Engineer: The target is a DUF433 domain-containing protein from the Terrabacteria group: MLDTNPPRSTQYPHIVLTPEDVPIIEGTTMKVIEVVLAQRSYGWTAEEIQINHRYLSMSQIYAALAYYWDNRQALDKDIERREDVIQKQEQVTGESAFAARLRSQGLLK

The starting nanobody, numbered sequentially along its chain, is: QVQLQESGGGLVQPGGSLRLSCAASGFAFSYAEMNWVRQAPGEGREWVSSIKGSSDRTYYADSVKGRFTIARDNVKNTLYLLMDSLKSDDTAVYYCAREDPPISSDDPIFVSWGQGTQVTVSS

This is the structural model for those sequences.
Amino acid sequence: MLDTNPPRSTQYPHIVLTPEDVPIIEGTTMKVIEVVLAQRSYGWTAEEIQINHRYLSMSQIYAALAYYWDNRQALDKDIERREDVIQKQEQVTGESAFAARLRSQGLLK
Amino acid sequence: QVQLQESGGGLVQPGGSLRLSCAASGFAFSYAEMNWVRQAPGEGREWVSSIKGSSDRTYYADSVKGRFTIARDNVKNTLYLLMDSLKSDDTAVYYCAREDPPISSDDPIFVSWGQGTQVTVSS
């Protein structure tokens, strides 16, 4: 493991912290905030999240949601900070991140 | 299931105005970035405008800036495009669009589109 730091445990089953202190589902690249944002964006129940990500167990999803609710002040600030970075890029370009992504995929002229 | 339905298009003279609406369902509208994209016949799609999940941040293509206004009503789950000073170059099918947020950072990005509403600006 010369070039990586191992993830750090939390008191939550399935939830570990990356070296950058990002809570993820252990053994995946799925961030806790991604589970939360999927829930907000789609209005999904935990079961619907699992149906759309069959490699996750219900225990993993519920652990991520539990971690979020116990840590939501910090995680909501992280979500806001990530959005602020995007907003600053958009102000520089004058174009939304949506348009930039579609253009990079060849979906806009 | 995300559903987007545009309305309010029509035939107008140059210099005229229209208001487009997009009725949205199947997602948490107030959190979503909502977008207008247009496509003229035989051309590729052109981004027109975006509004963030808060009504405070809007973005416009240079071709429409100062003439078009994007707005949202989070109570009615409706997106609007107020179009003023219309020109023949604005003739297109206008689509309401939402980027489906990736569930994982590794997931491909999908866009949910409405069926579009025709705007025709004739001289």

Analyst: Every structure and binding effect here is computed, not measured.

Engineer: Does the K52Y+R57H+P101Y mutant lose affinity?

Analyst: Yes, predicted affinity drops. At the start, binder Lys52 forms a salt bridge with target Glu90, Arg57 hydrogen-bonds to target Gln87, and Pro101 rests on target Ser41 and Tyr42. The mutant cannot be placed reliably, and no single change can be blamed. The start remains our template.

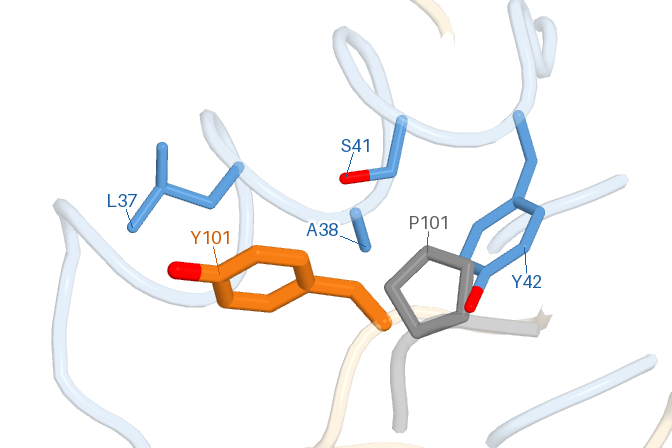
P101Y near target Leu37, Ala38, Ser41 and Tyr42, with the old side chain gray, the new one orange and target residues blue. The close-ups each come from a single predicted structure, whose polar contacts are dashed; the description keeps to bonds found in a majority of the models.

Engineer: Would I103V raise or lower binding?

Analyst: Neither, in the prediction. In CDR3, Ile103 touches target Met30, Ala38, Trp44 and His53, while the shorter valine meets target Tyr55 instead. The template keeps isoleucine.

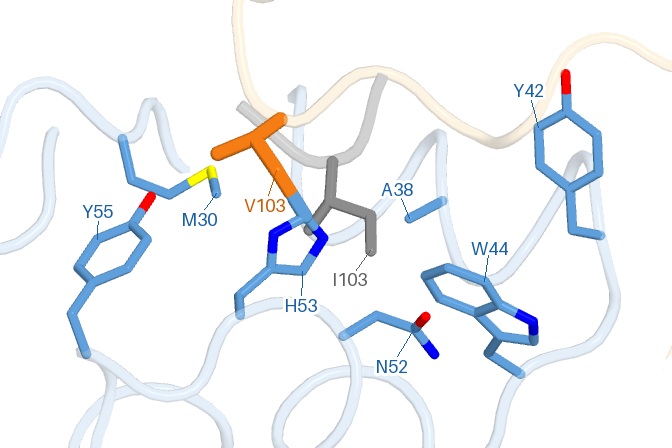
I103V among target Met30, Ala38, Trp44, His53 and Tyr55.

Engineer: With E33M+N35L, would binding get stronger?

Analyst: No, it is predicted to weaken. These CDR1 changes remove a negative charge near target Glu90 and replace an asparagine lying against target Phe98. Both sound chemically reasonable, but without a dependable pose the loss goes unexplained.

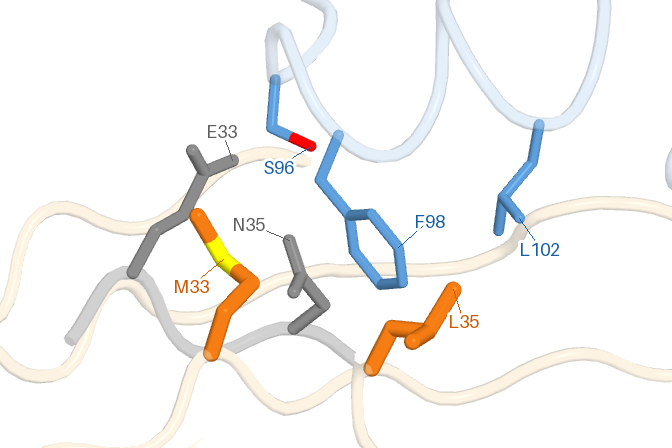
E33M+N35L beside target Ser96, Phe98 and Leu102.

Engineer: Can I order V111A without worrying about losing binding?

Analyst: Yes, predicted binding holds steady. Alanine keeps this CDR3 position's contact with target Phe98, although binder Val37 and Trp47 lose theirs. The template is unchanged.

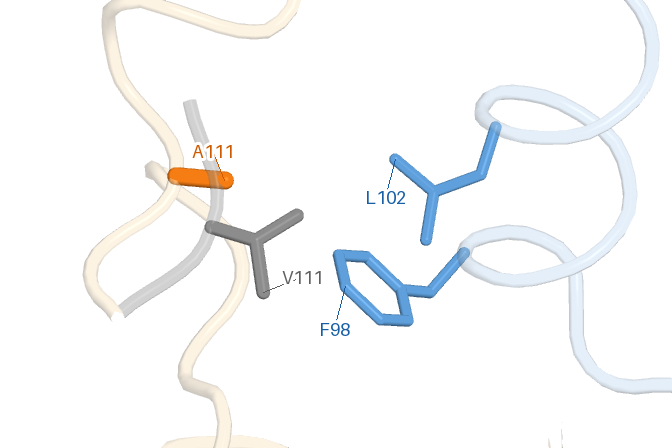
V111A beside target Phe98 and Leu102.

Engineer: Does D100G cost affinity?

Analyst: No, it gains predicted affinity and becomes the template. The CDR3 aspartate only grazes target Tyr42, and glycine makes little contact either. However, binder Arg98 gains a salt bridge to target Glu48, and Pro102 meets target Arg101, though Arg57 loses its hydrogen bond. Glycine may let the loop settle more favorably.

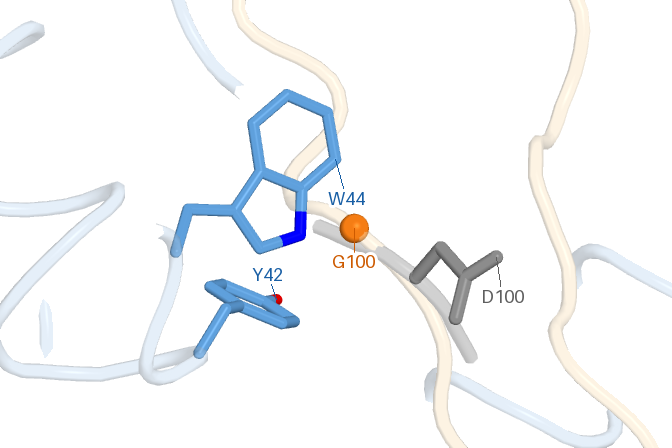
D100G near target Tyr42 and Trp44.

Engineer: Relative to that template, would A28I+E99G+I103Y raise or lower binding?

Analyst: Raise it, the prediction says, so all three carry forward. In CDR1, Ile28 keeps alanine's backbone hydrogen bond to target Gly43 and also reaches target Gln39. In CDR3, Gly99 gives up glutamate's packing on target Phe98 and its salt bridge to target Arg101. Tyr103 loses target Met30 but adds a hydrogen bond to target His53, which isoleucine's side chain cannot make. Their contributions cannot be separated.

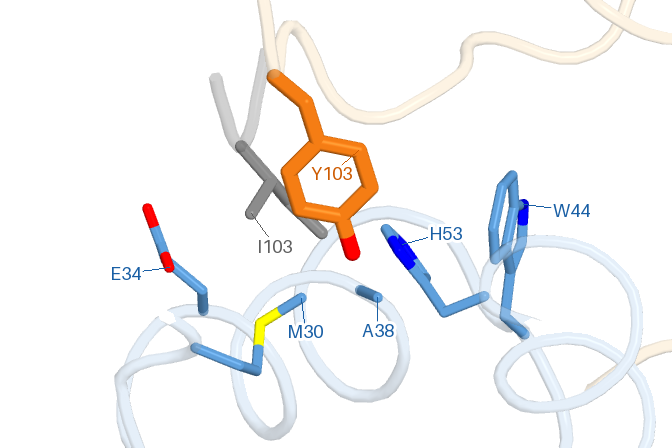
I103Y among target Met30, Glu34, Ala38, Trp44 and His53.

Engineer: If the binder carried F27H+Y31T, would it bind more strongly?

Analyst: No, modelled binding weakens. In CDR1, His27 loses phenylalanine's faint contact with target Gly43 and Thr45. Tyr31 lies against target Gln39 and Arg40, whereas threonine only brushes that arginine. The binder shifts, and its Ile28 and Glu33 lose their backbone hydrogen bonds.

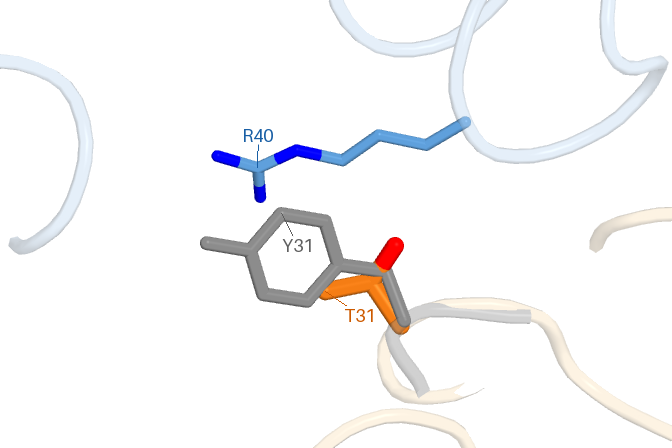
Y31T near target Arg40, with the old binder laid onto the new pose.

Engineer: Is I28L+Y31K+S105N safe to order without losing binding?

Analyst: No, predicted binding drops sharply. Binder Leu28 loses isoleucine's hold on target Gln39 and Gly43, and Lys31 scarcely reaches target Arg40, whose like charge may repel it. CDR3 position 105 is peripheral with either residue. The pose moves, plausibly because CDR1 loses its footing.

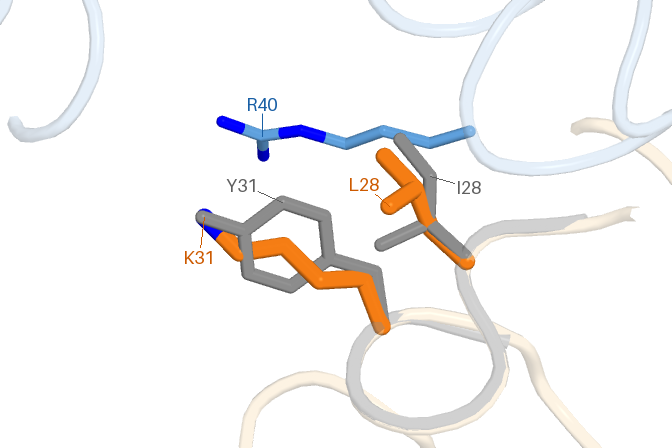
I28L+Y31K near target Arg40, with the old binder superimposed on the new pose.

Engineer: Does D107S+I109S lose affinity?

Analyst: No, predicted affinity rises greatly, making this the template. In CDR3, Asp107 and Ile109 both contact target Arg101 and Gln105, while neither serine keeps a steady contact. Elsewhere, binder Ala32 gains target Tyr42 and Asn35 gains target Phe98, while binder Trp47 loses some contacts. Releasing this stretch may let the binder seat better, but the local contacts do not explain the gain.

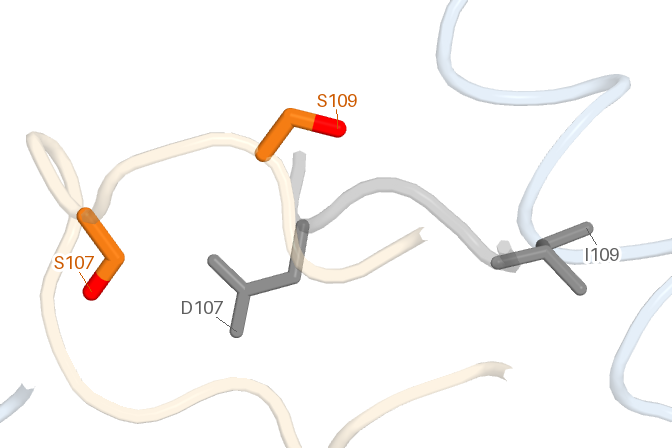
D107S+I109S, with the old binder laid onto the new pose and no target residue close enough to draw.

Engineer: Would you expect G99F to raise or lower binding?

Analyst: Neither; I expect little difference, so glycine stays. Phe99 keeps the backbone hydrogen bond to target Trp44 and adds packing on target Tyr42, Ala97, Phe98 and Arg101. Binder Ala32 and Glu33 lose their contacts with target Tyr42 and Ser41, perhaps cancelling the benefit.

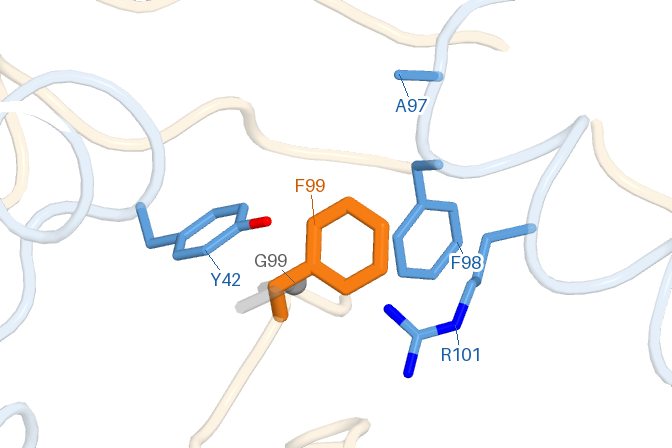
G99F among target Tyr42, Ala97, Phe98 and Arg101.

Engineer: Would Y31K+G53A+G100P strengthen binding?

Analyst: No, computed binding is far weaker. Lys31 again gives up tyrosine's packing on target Gln39 and Arg40. Pro100 loses glycine's backbone hydrogen bond to target Arg101, possibly because its ring constrains the loop. CDR2 position 53 has no steady contact either way. The pose shifts, and binder Ile28 loses its backbone bond too.

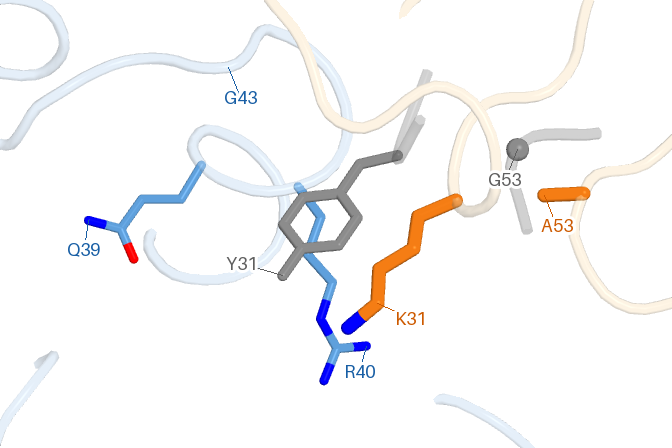
Y31K+G53A with target Gln39, Arg40 and Gly43.

Engineer: Can I order G100Y without risking binding?

Analyst: No, a large drop is predicted. Tyr100 keeps the backbone bond to target Arg101, packs against target Phe98, Arg101 and Leu102, and hydrogen-bonds to target Gln105. But binder Gly99 loses its bond to target Trp44, and Phe110 leaves target Arg101. The ring's added contacts may come at the expense of loop shape.

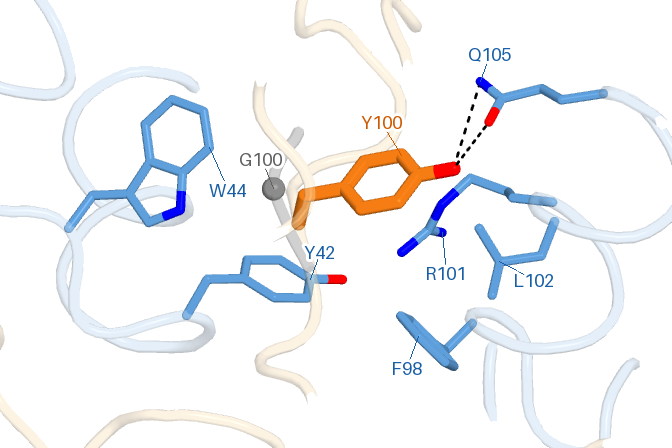
G100Y among target Trp44, Phe98, Arg101, Leu102 and Gln105.

Engineer: Does the P102Q+F110V mutant lose affinity?

Analyst: No, predicted affinity is preserved. In CDR3, Gln102 hydrogen-bonds to target Arg101, which proline only skims, while Val110 trades phenylalanine's contact with that arginine for target Trp44. It looks like an even exchange, and the template stays.

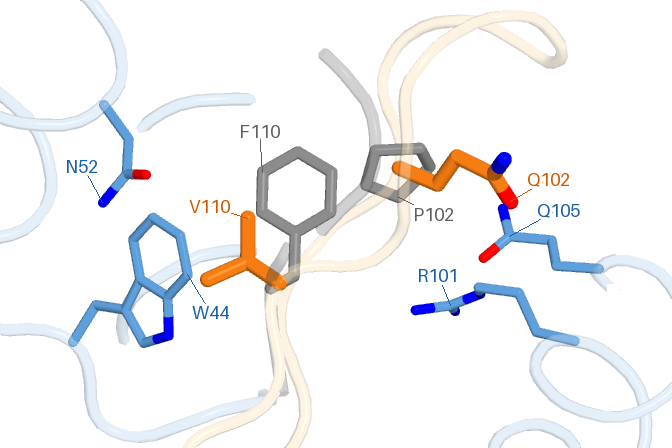
P102Q+F110V near target Trp44, Asn52, Arg101 and Gln105.

Engineer: Would Y31T alone raise or lower binding?

Analyst: Lower it greatly, by the prediction. Threonine still touches target Arg40 and adds hydrogen bonds to the backbone of target Gln39 and Gly43. Yet both binder positions 28 and 31 stop packing on that glutamine. Small polar contacts apparently cannot replace the broad aromatic surface.

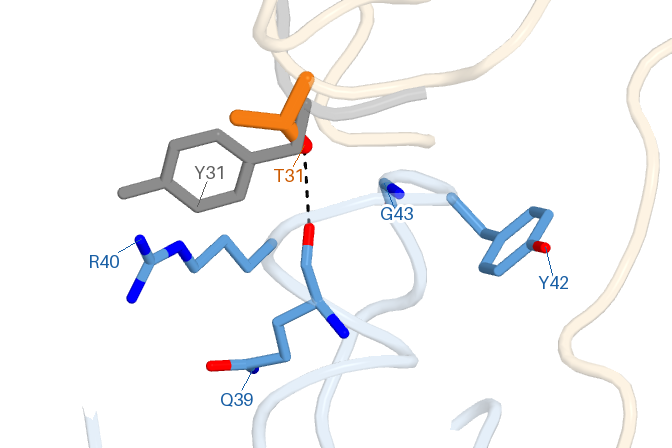
Y31T beside target Gln39, Arg40, Tyr42 and Gly43.

Engineer: If the template carried G100D, would binding get stronger?

Analyst: No, it is predicted to be much weaker. Aspartate gains a salt bridge with target Arg101 and touches target Phe98, but the backbone hydrogen bonds from binder positions 99 and 100 disappear. With the tyrosine and proline mutants, this suggests the loop needs glycine's small size or backbone freedom.

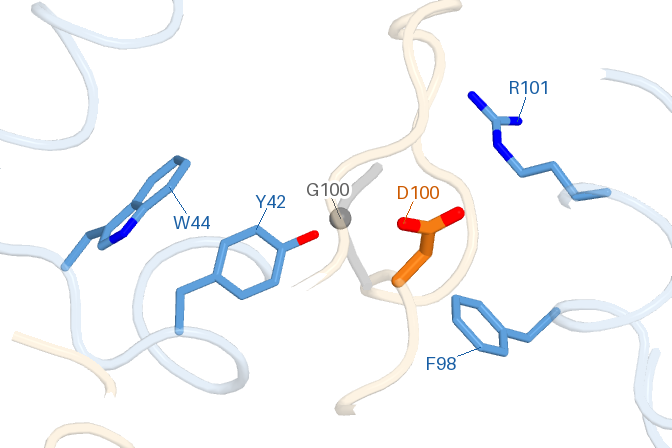
G100D among target Tyr42, Trp44, Phe98 and Arg101.

Engineer: Can I order N35E and expect to keep binding?

Analyst: No, predicted binding falls steeply. Both side chains lie against target Phe98, so the contacts alone give no explanation. Burying a negative charge beside that nonpolar ring may be costly.

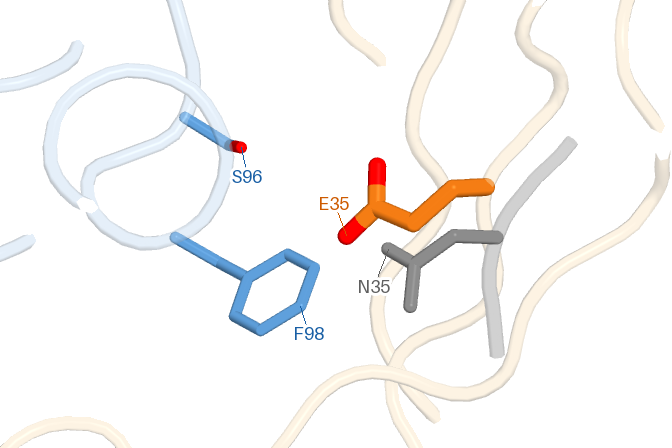
N35E beside target Ser96 and Phe98.

Engineer: Does I28V lose affinity?

Analyst: Yes, modelled affinity is lower. Valine retains the backbone hydrogen bond to target Gly43 but no longer packs on it or on target Gln39. Isoleucine's extra carbon seems to supply the necessary reach.

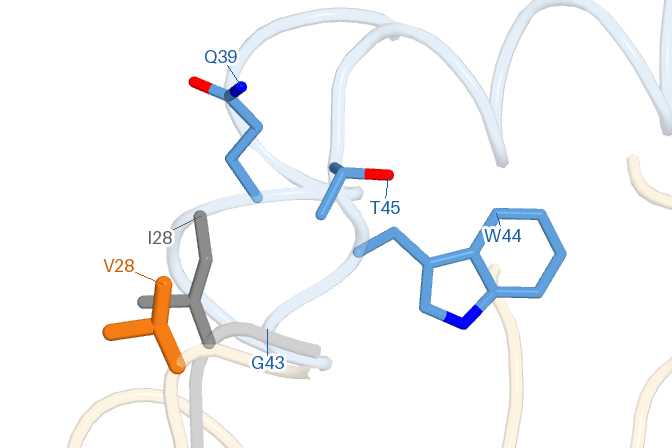
I28V near target Gln39, Gly43, Trp44 and Thr45.

Engineer: Relative to the template, would G99Y+F110N raise or lower binding?

Analyst: Neither; predicted binding is similar, so the template stands. Tyr99 keeps the backbone bond to target Trp44 and packs against target Tyr42, Trp44 and Arg101, while Asn110 loses phenylalanine's contact with that arginine. As with G99F, binder Ala32 and Glu33 give up contacts, which may offset the ring's gains.

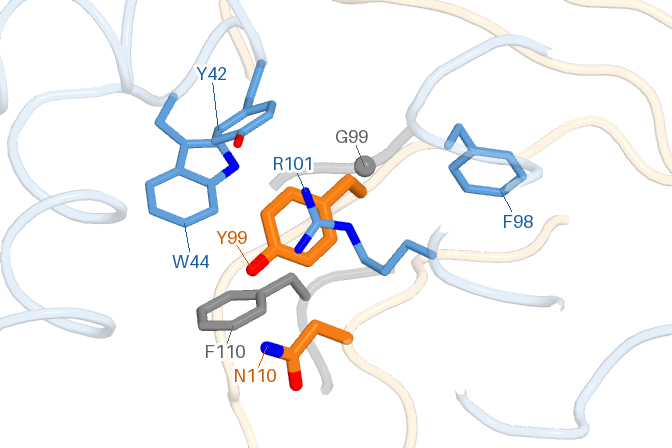
G99Y+F110N among target Tyr42, Trp44, Phe98 and Arg101.

Engineer: Which design is best overall?

Analyst: A28I+E99G+D100G+I103Y+D107S+I109S, predicted to bind far better than the start, with a confidently modelled interface: QVQLQESGGGLVQPGGSLRLSCAASGFIFSYAEMNWVRQAPGEGREWVSSIKGSSDRTYYADSVKGRFTIARDNVKNTLYLLMDSLKSDDTAVYYCARGGPPYSSDSPSFVSWGQGTQVTVSS

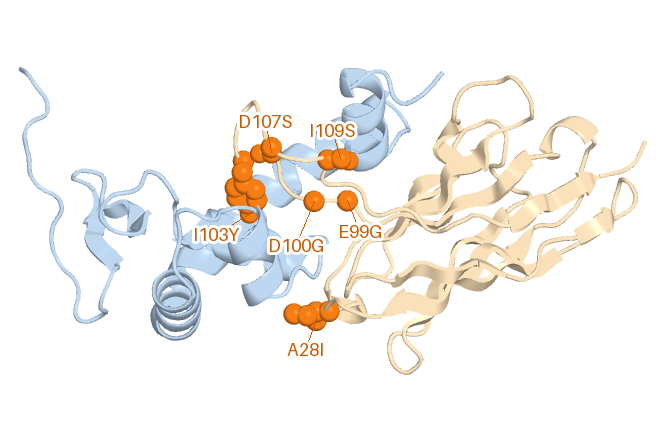
The final complex, with the target pale blue, the binder pale orange and side chains that differ from the start as orange spheres.

Engineer: What does this target want from a binder?

Analyst: In CDR1, the predictions favor isoleucine at 28 and tyrosine at 31, covering target Gln39, Arg40 and Gly43, and neutral Asn35 against target Phe98. In CDR3, they favor glycine at 100, with backbone hydrogen bonds from positions 99 and 100 to target Trp44 and Arg101, and serines together at 107 and 109. Binder Tyr103 sits on target Glu34, though its own benefit is not isolated. Position 99 accepts glycine or an aromatic ring, and 111 tolerates alanine in the starting design.

The best design also has salt bridges from binder Lys52, Arg98 and Glu43 to target Glu90, Glu48 and Lys109, respectively. Binder Pro101 lies against target Tyr42 and Trp44, and framework Trp47 against target Ser96 and Leu108, but none of these is tested alone.

The predictions argue against shortening binder residues 28 or 31, placing a negative charge at 35, or replacing Gly100, even when the new side chain adds contacts.